Minibinder substitutions at a helical site on a bacterial blue-light sensor

The site on this bacterial FAD-dependent sensor of blue light poses a problem of mixed chemistry. Its helices present small alanine and glycine residues and a few larger hydrophobic side chains, interspersed with serines and glutamates. A binder has to cover the nonpolar surface while accommodating the polar and charged groups beside it. Nothing here is measured: every structure and effect comes from a model that predicts structures.

Target sequence: MLNCSVVFVSSAVEELTEVRIAELMAAGAEFNEACGSRAVVCFDGSRFFTYLEGTASAVGATMVYVESLDIHSELVQLARGAVQKLRFSDQPLLFMRVSTPCLKTLVRADWTNFSQRLKGRFEPVTGMEQLAELVARHREPAEA

Starting sequence of the 70-residue minibinder: SKREEAEVLLRNLRVFRKVLRRVDSEEIIRTQKNYFERLAKRVERLYEEISEEAKEIFEEVKRYFEERLR

Predicted starting complex, target first:
Amino acid sequence: MLNCSVVFVSSAVEELTEVRIAELMAAGAEFNEACGSRAVVCFDGSRFFTYLEGTASAVGATMVYVESLDIHSELVQLARGAVQKLRFSDQPLLFMRVSTPCLKTLVRADWTNFSQRLKGRFEPVTGMEQLAELVARHREPAEA
Amino acid sequence: SKREEAEVLLRNLRVFRKVLRRVDSEEIIRTQKNYFERLAKRVERLYEEISEEAKEIFEEVKRYFEERLR
């Protein structure tokens, strides 16, 4: 079975409240679950960065859904490619608030092949590696 | 609450109507069958709480979806 990944950015419309954002994420999670796609969404207060994965048809359906939402604009696809397996499949949508520098780092990362590479001291960190680290830190356990 | 769920359902129906108007690929529309079925169950459950606009949008969405997947 062929899997696909897409990364894209978009600009939030003005006056998005926390309540509206929560509603958006719940609706997106429901759409993703129904269609078999999975997403990681990062938000810095002004822009969304989204990593989307699934079969080609699930990703296609989800892209049309996202493009039909009126809560954001200027959707720009940064990369799209085939992947061997889903990377963030444990929930339909993971939402993380991030700093603007963090979001800029994700945008500028290498997304050309959607790989996680073993790190060398002098090799650039891939976008997948950076996103995986961010997800891991988001789940850091609370101190007892 | 059922009232809050009804408001969310209306917004979801508006979005899905736009989705179906934009999609030309039968494969993509088939992928959305489960989502349509979830919306339909919710319309049935919330029938007394949703607006006439939501009911009208749902009938439009149902018709467009079914016409493309015959």
């Amino acid at each position: 079975m062929l899997n696909c990944s897409v990364v894209f950015v978009s600009s939030a419309v003005e006056e998005l409240t926390e309540v509206r954002i929560a509603e958006l994420m719940a609706a997106g999670a429901e759409f993703n679950e129904a269609c078999g796609s999975r997403a990681v969404v990062c938000f810095d207060g002004s822009r969304f960065f989204t990593y989307l994965e699934g079969t080609a048809s699930a990703v296609g359906a989800t892209m049309v859904y996202v493009e039909s939402l009126d809560i954001h604009s200027e959707l720009v696809q940064l990369a799209r490619g085939a992947v061997q397996k889903l990377r963030f499949s444990d929930q339909p949508l993971l939402f993380m608030r991030v700093s603007t520098p963090c979001l800029k780092t994700l945008v500028r990362a290498d997304w050309t092949n959607f790989s996680q590479r073993l790190k060398g001291r002098f090799e650039p960190v891939t976008g997948m590696e950076q996103l995986a680290e961010l997800v891991a830190r988001h789940r850091e356990p609370a101190e007892a | 609450s059922k009232r809050e769920e009804a408001e969310v359902l209306l917004r979801n129906l508006r979005v899905f109507r736009k989705v179906l108007r934009r999609v030309d690929s039968e494969e993509i529309i088939r992928t959305q069958k489960n989502y349509f079925e979830r919306l339909a169950k919710r319309v049935e459950r919330l029938y007394e709480e949703i607006s006439e606009e939501a009911k009208e949008i749902f009938e439009e969405v149902k018709r467009y979806f079914e016409e493309r997947l015959r």

The binder meets the target mainly through its first two helices. Every substitution is in the binder, and each design is made from the running best and compared with it, beginning with the starting sequence.

The first design, Tyr35→Phe, ranks far worse and is dropped. In helix 2, the tyrosine lies against the target's Glu30, Phe31 and Ala34, whereas with phenylalanine the model cannot place the binder reliably. Only a hydroxyl has been removed, so that group appears to matter, although it has no hydrogen bond to the target that would explain why.

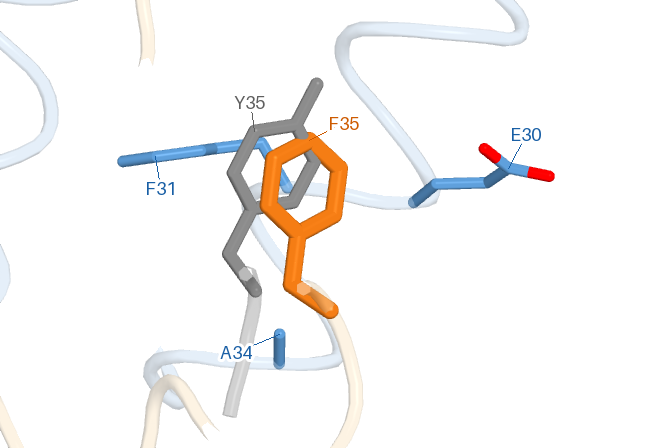
Tyr35→Phe beside target Glu30, Phe31 and Ala34, with the old side chain in gray, the new one in orange and target residues in blue. Here and below, any dashes link polar atoms that lie close in one sampled model; the text follows the consensus of the predictions, so the two can differ.

Arg38→Met together with Arg42→Lys is predicted to be beneficial, and this design becomes the running best. Further along helix 2, Arg38 rests against the target's Glu33 and Ala34, while methionine contacts target Glu30 instead. Lys42 preserves the salt bridge that Arg42 makes with Glu30. A flexible nonpolar chain may sit well along the carbons of that glutamate, but neither substitution can be credited separately.

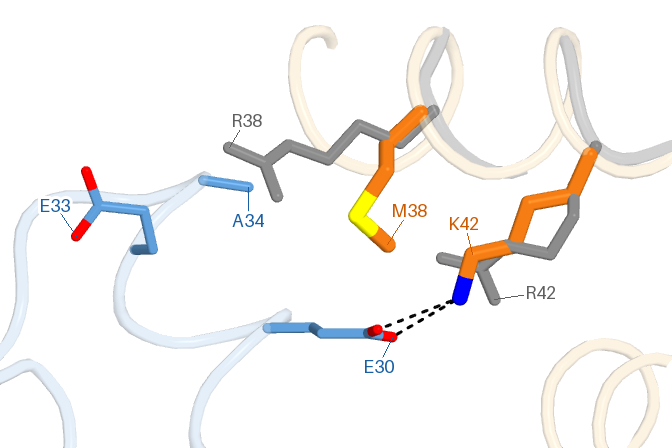
Arg38→Met and Arg42→Lys with target Glu30, Glu33 and Ala34.

For Phe16→Met the predicted effect is neutral, and phenylalanine stays. Neither side chain at this helix 1 position makes lasting contact with the target, which may explain the indifference. Binder Gln32 picks up a hydrogen bond to the backbone of target Ala61, with no evident benefit.

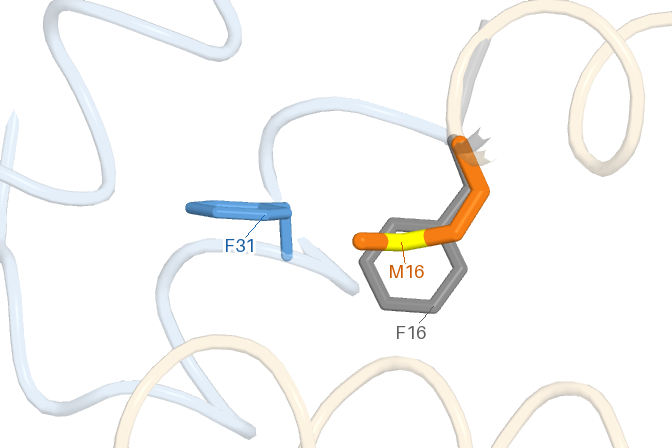
Phe16→Met with target Phe31.

Val8→Tyr scores above the running best and replaces it. Near the start of helix 1, valine reaches only the target's Glu23. Tyrosine keeps that contact, extends over target Ala27, and hydrogen bonds to the Ala27 backbone and to Glu30. The bond from binder Gln32 to target Ala61 also appears again. A side chain larger than valine may fill this spot better, though the design does not separate size from hydrogen bonding.

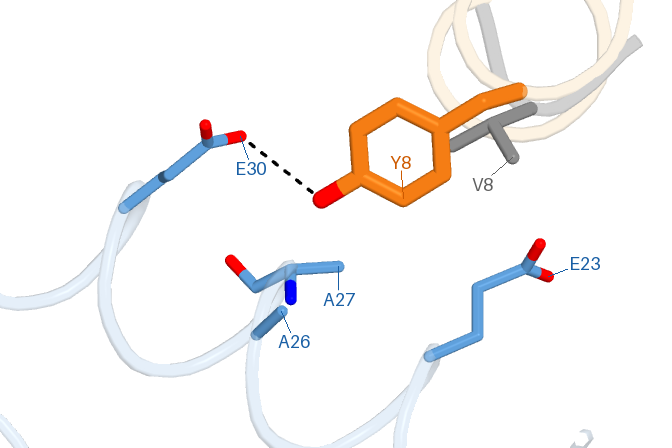
Val8→Tyr with target Glu23, Ala26, Ala27 and Glu30.

With Gln32→Leu the predicted effect is positive, and leucine is carried forward. Both helix 2 side chains touch the target's Phe31 and Ala61, but leucine gives up the backbone hydrogen bond to Ala61. These neighbors are nonpolar, so an aliphatic chain of similar size plausibly suits them better than an amide. Nearby, binder Thr31 shifts its packing from target Ala61 to Ser57, binder Glu27 eases away from Ser57, and binder Asn34 loses a hydrogen bond to the backbone of target Ala34.

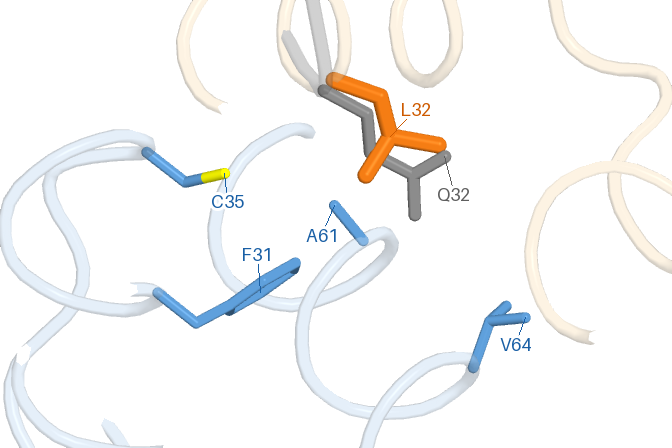
Gln32→Leu with target Phe31, Cys35, Ala61 and Val64.

The design combining Arg22→Lys and Glu27→Arg ranks worse and is set aside. In helix 1, Arg22 forms a salt bridge and a backbone hydrogen bond with target Glu67, and also bonds to Ser68. Lysine keeps the Ser68 bond but leaves Glu67 for Val64. In helix 2, Arg27 leans on target Ser57, which Glu27 only grazes. Binder Asn34 regains its hold on target Ala34, but binder Tyr8 loses target Glu30 and binder Thr31 loses its packing against Ser57. This design alone cannot assign the cost to either substitution.

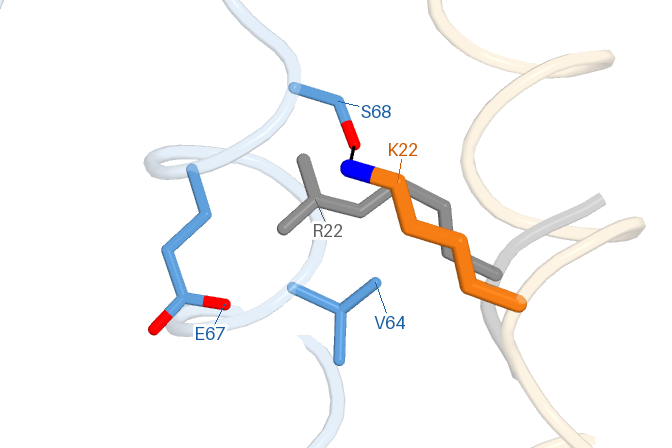
Arg22→Lys with target Val64, Glu67 and Ser68.

Asn12→Ser scores level with the running best, so it is not adopted. The helix 1 asparagine just brushes the target's Ala27 and Glu30, and the shorter serine has no persistent contact. Binder Arg11 is no longer close to the like charge of target Arg20, but that brings no net gain.

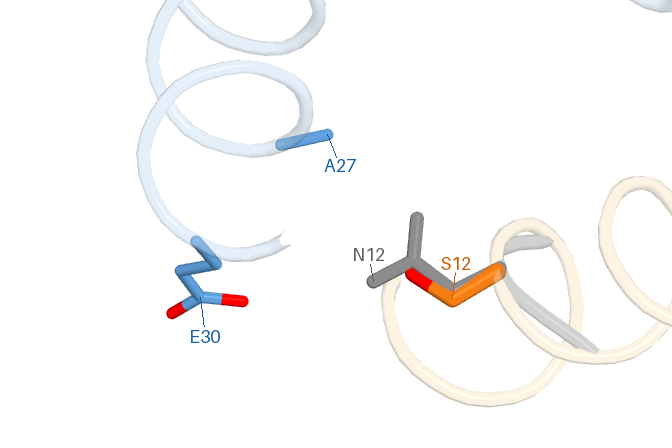
Asn12→Ser with target Ala27 and Glu30.

On its own, Arg22→Lys is predicted to be neutral, and arginine is retained. Lysine again trades the interactions with target Glu67 for contact with Val64 while keeping the hydrogen bond to Ser68. The salt bridge therefore looks dispensable, and the earlier penalty probably comes from Glu27→Arg or from the combination.

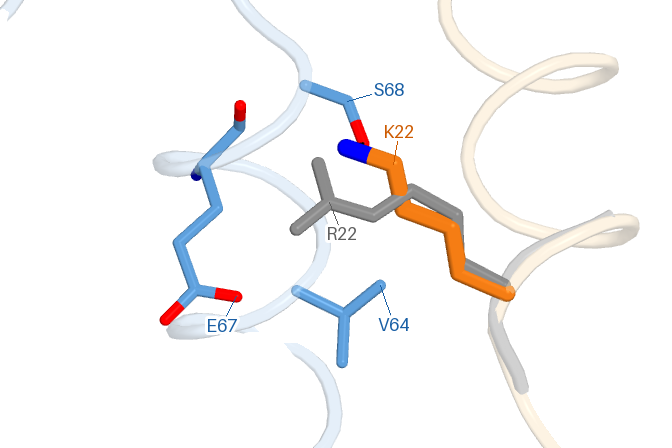
Arg22→Lys with target Val64, Glu67 and Ser68.

Leu32→Phe ranks worse, leaving leucine in place. The ring touches the same target residues, Phe31 and Ala61, but the neighboring contacts of binder Glu27, Thr31 and Asn34 revert to the pattern seen with glutamine. Hydrophobicity alone is apparently not enough, and the larger, rigid ring may fit less well than a branched chain.

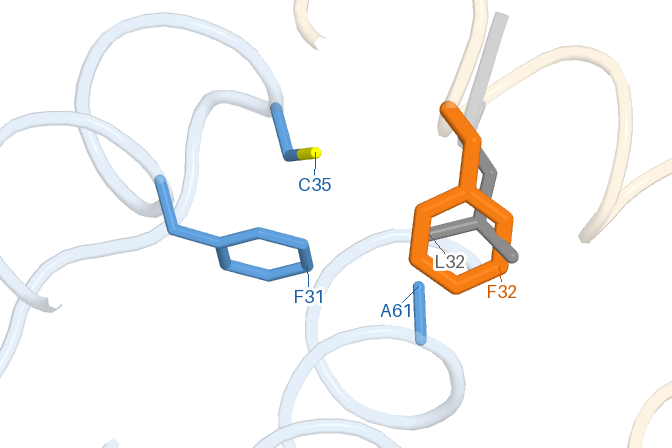
Leu32→Phe with target Phe31, Cys35 and Ala61.

Val15→Ile ranks about the same and is not kept. Both helix 1 side chains nestle against the target's Tyr65 and Leu69. This hydrophobic patch seems to accept the extra carbon without rewarding it.

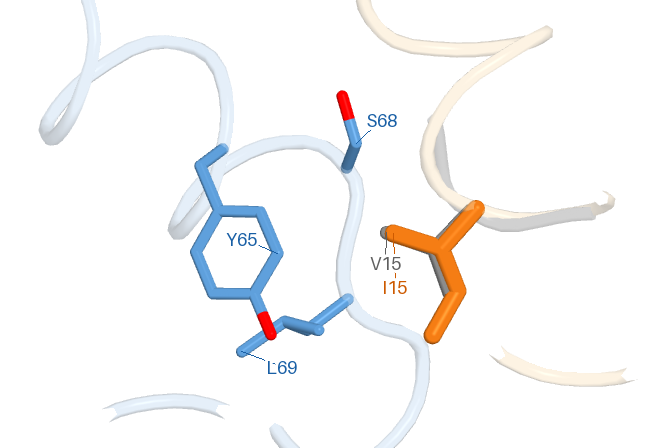
Val15→Ile with target Tyr65, Ser68 and Leu69.

Glu27→Phe with Asn34→Gln has a negative predicted effect, and neither is carried forward. Phenylalanine makes fuller contact with target Ser57 than glutamate does, while glutamine, like asparagine, only skims target Ala34. The contacts do not account for the drop. Both designs that put a larger residue at binder position 27 lose ground, though each contains a second substitution.

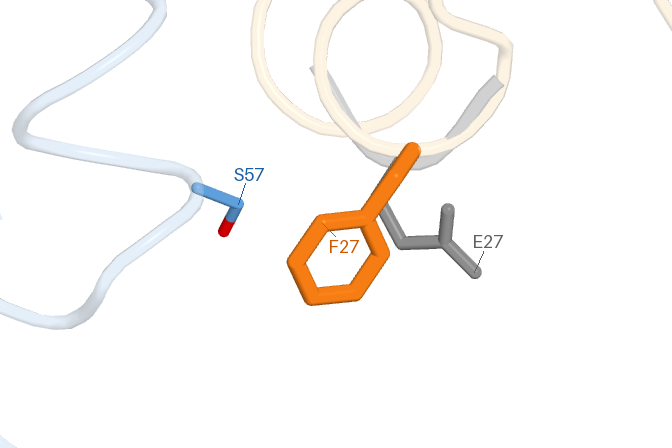
Glu27→Phe with target Ser57.

Val19→Leu paired with Tyr35→Leu scores far below the running best and is discarded. Val19, in helix 1, sits against the target's Val64 and Tyr65, and Tyr35 covers target Phe31 and Ala34. With the two leucines, the model finds no dependable binding arrangement. Losing the tyrosine could be sufficient, given the phenylalanine result, so little can be concluded about Leu19.

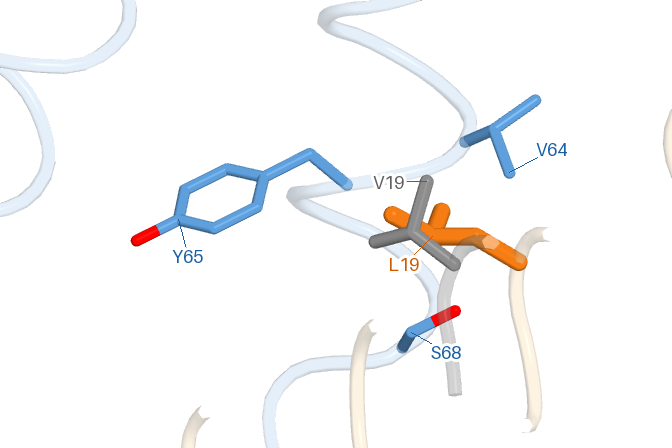
Val19→Leu with target Val64, Tyr65 and Ser68.

Arg11→Ser with Arg22→Trp is predicted to be deleterious, so both arginines stay. In helix 1, Arg11 forms a salt bridge with target Glu23 despite the nearby positive charge of Arg20; serine loses the bridge and scarcely reaches Arg20. Tryptophan gives up target Glu67 and Ser68 for a glancing contact with Val64, and binder Tyr8 loses target Glu30. Removing polar links at both ends of the helix is a plausible cause, with their shares unresolved.

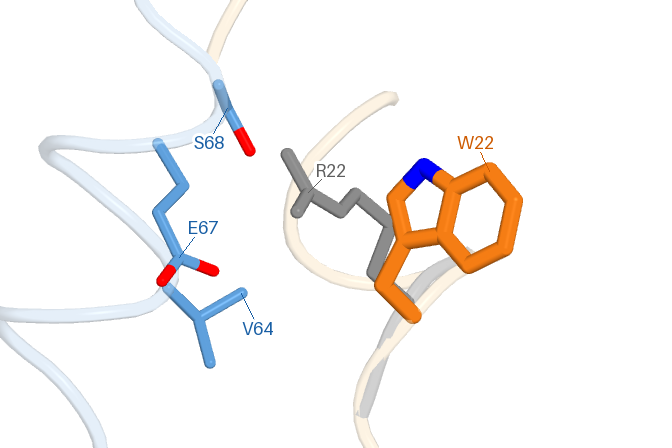
Arg22→Trp with target Val64, Glu67 and Ser68.

Lys18→Arg leaves the ranking essentially unchanged, and lysine remains. This helix 1 lysine is only lightly in touch with target Ser68, whereas arginine hydrogen bonds to its backbone. Binder Arg22 meanwhile loses its own bond to Ser68, and binder Glu27 settles against target Ser57. One bond to Ser68 replaces another, which may explain the even result.

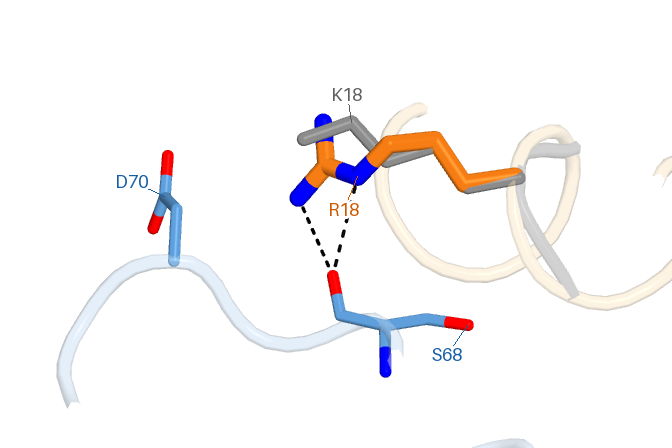
Lys18→Arg with target Ser68 and Asp70.

The design with Asn34→Met and Tyr35→Arg ranks far worse and is not retained. The original asparagine hardly meets target Ala34, while the tyrosine covers both that residue and Phe31. After the substitutions, the predicted placement of the binder is unreliable. Loss of the tyrosine is the likelier cause, since every design lacking it behaves this way, although Met34 is not tested alone.

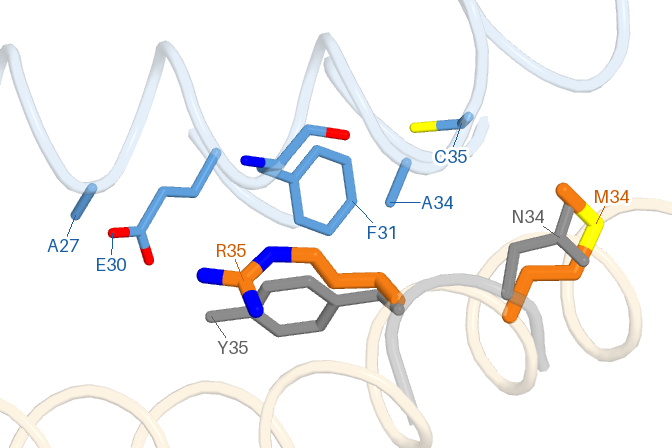
Asn34→Met and Tyr35→Arg with target Ala27, Glu30, Phe31, Ala34 and Cys35.

Arg11→Trp together with Val19→Glu scores below the running best, which stands. Tryptophan exchanges the salt bridge to target Glu23 for contact with Leu24, Ala27 and Leu69. Glutamate keeps valine's contacts with target Val64 and Tyr65, reaches Phe31, and hydrogen bonds to the Tyr65 backbone. Binder Val15 gains target Ser68, while binder Tyr8 loses target Glu30 and bonds to the Glu23 backbone. Placing a carboxylate among hydrophobic residues may outweigh the added contacts, but the lost salt bridge could also be responsible.

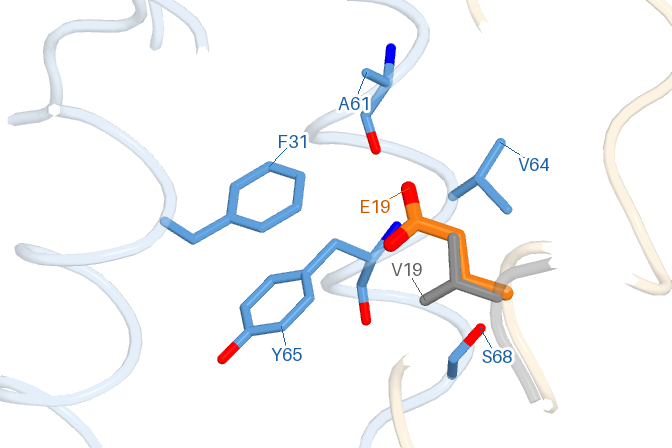
Val19→Glu with target Phe31, Ala61, Val64, Tyr65 and Ser68.

For Tyr8→Ile the predicted effect is neutral, and tyrosine is kept. Isoleucine touches only the target's Glu23, giving up Ala27, Glu30 and the hydrogen bonds to them. Those interactions therefore seem unnecessary for tyrosine's advantage over valine. Extra bulk could serve both residues, but the contacts do not explain the tie.

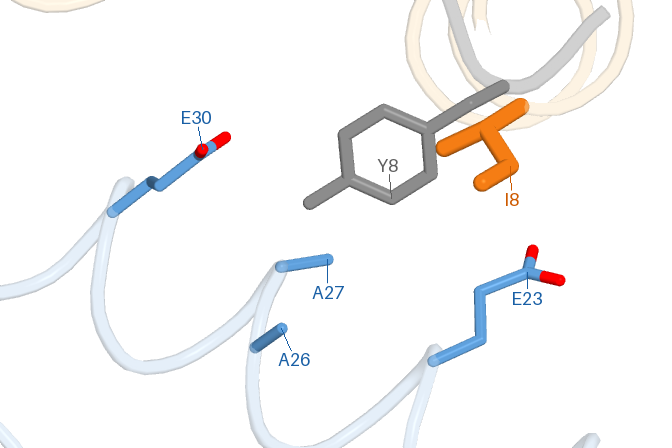
Tyr8→Ile with target Glu23, Ala26, Ala27 and Glu30.

The best design overall carries Val8→Tyr, Gln32→Leu, Arg38→Met and Arg42→Lys. It ranks far better than the start, and its interface is predicted with confidence.

Final sequence: SKREEAEYLLRNLRVFRKVLRRVDSEEIIRTLKNYFEMLAKKVERLYEEISEEAKEIFEEVKRYFEERLR

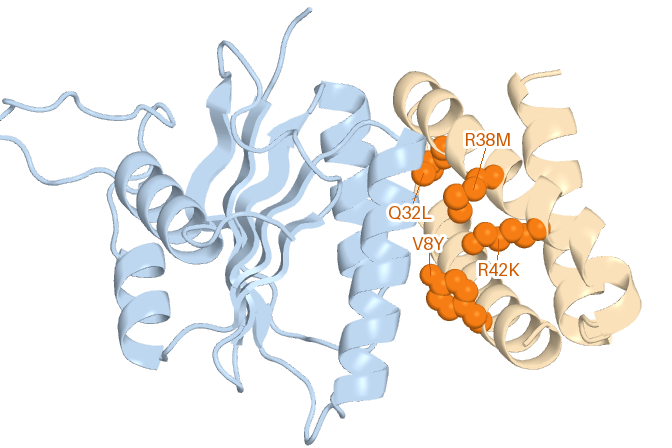
The final complex, with the target in pale blue, the binder in pale orange and the side chains that differ from the start as orange spheres.

The predictions favor a binder that keeps Tyr35 over the target's Phe31 and Ala34, where even phenylalanine is a poor replacement. Beside it, position 32 does best with leucine, ahead of both a polar amide and an aromatic ring. Binder Val15, or equally isoleucine, and Val19 cover the hydrophobic patch formed by target Val64, Tyr65 and Leu69. Binder Val23, Ile28 and Thr31 complete the surface around target Ser57, Gly60, Ala61 and Val64, but are untested.

Around this core, the model prefers tyrosine or isoleucine to valine at binder position 8, and favors Met38 and Lys42 as a pair beside target Glu30. The better-ranked designs keep Arg11 facing target Glu23, and position 22 accepts arginine or lysine near target Ser68. The substitutions tried at binder positions 12, 16 and 18 make little difference.

The clearest things to avoid are replacing Tyr35 and putting phenylalanine at position 32. On weaker evidence from paired substitutions, the predictions also disfavor bulkier residues at 27, a negative charge at 19, and loss of the positive charges at 11 and 22.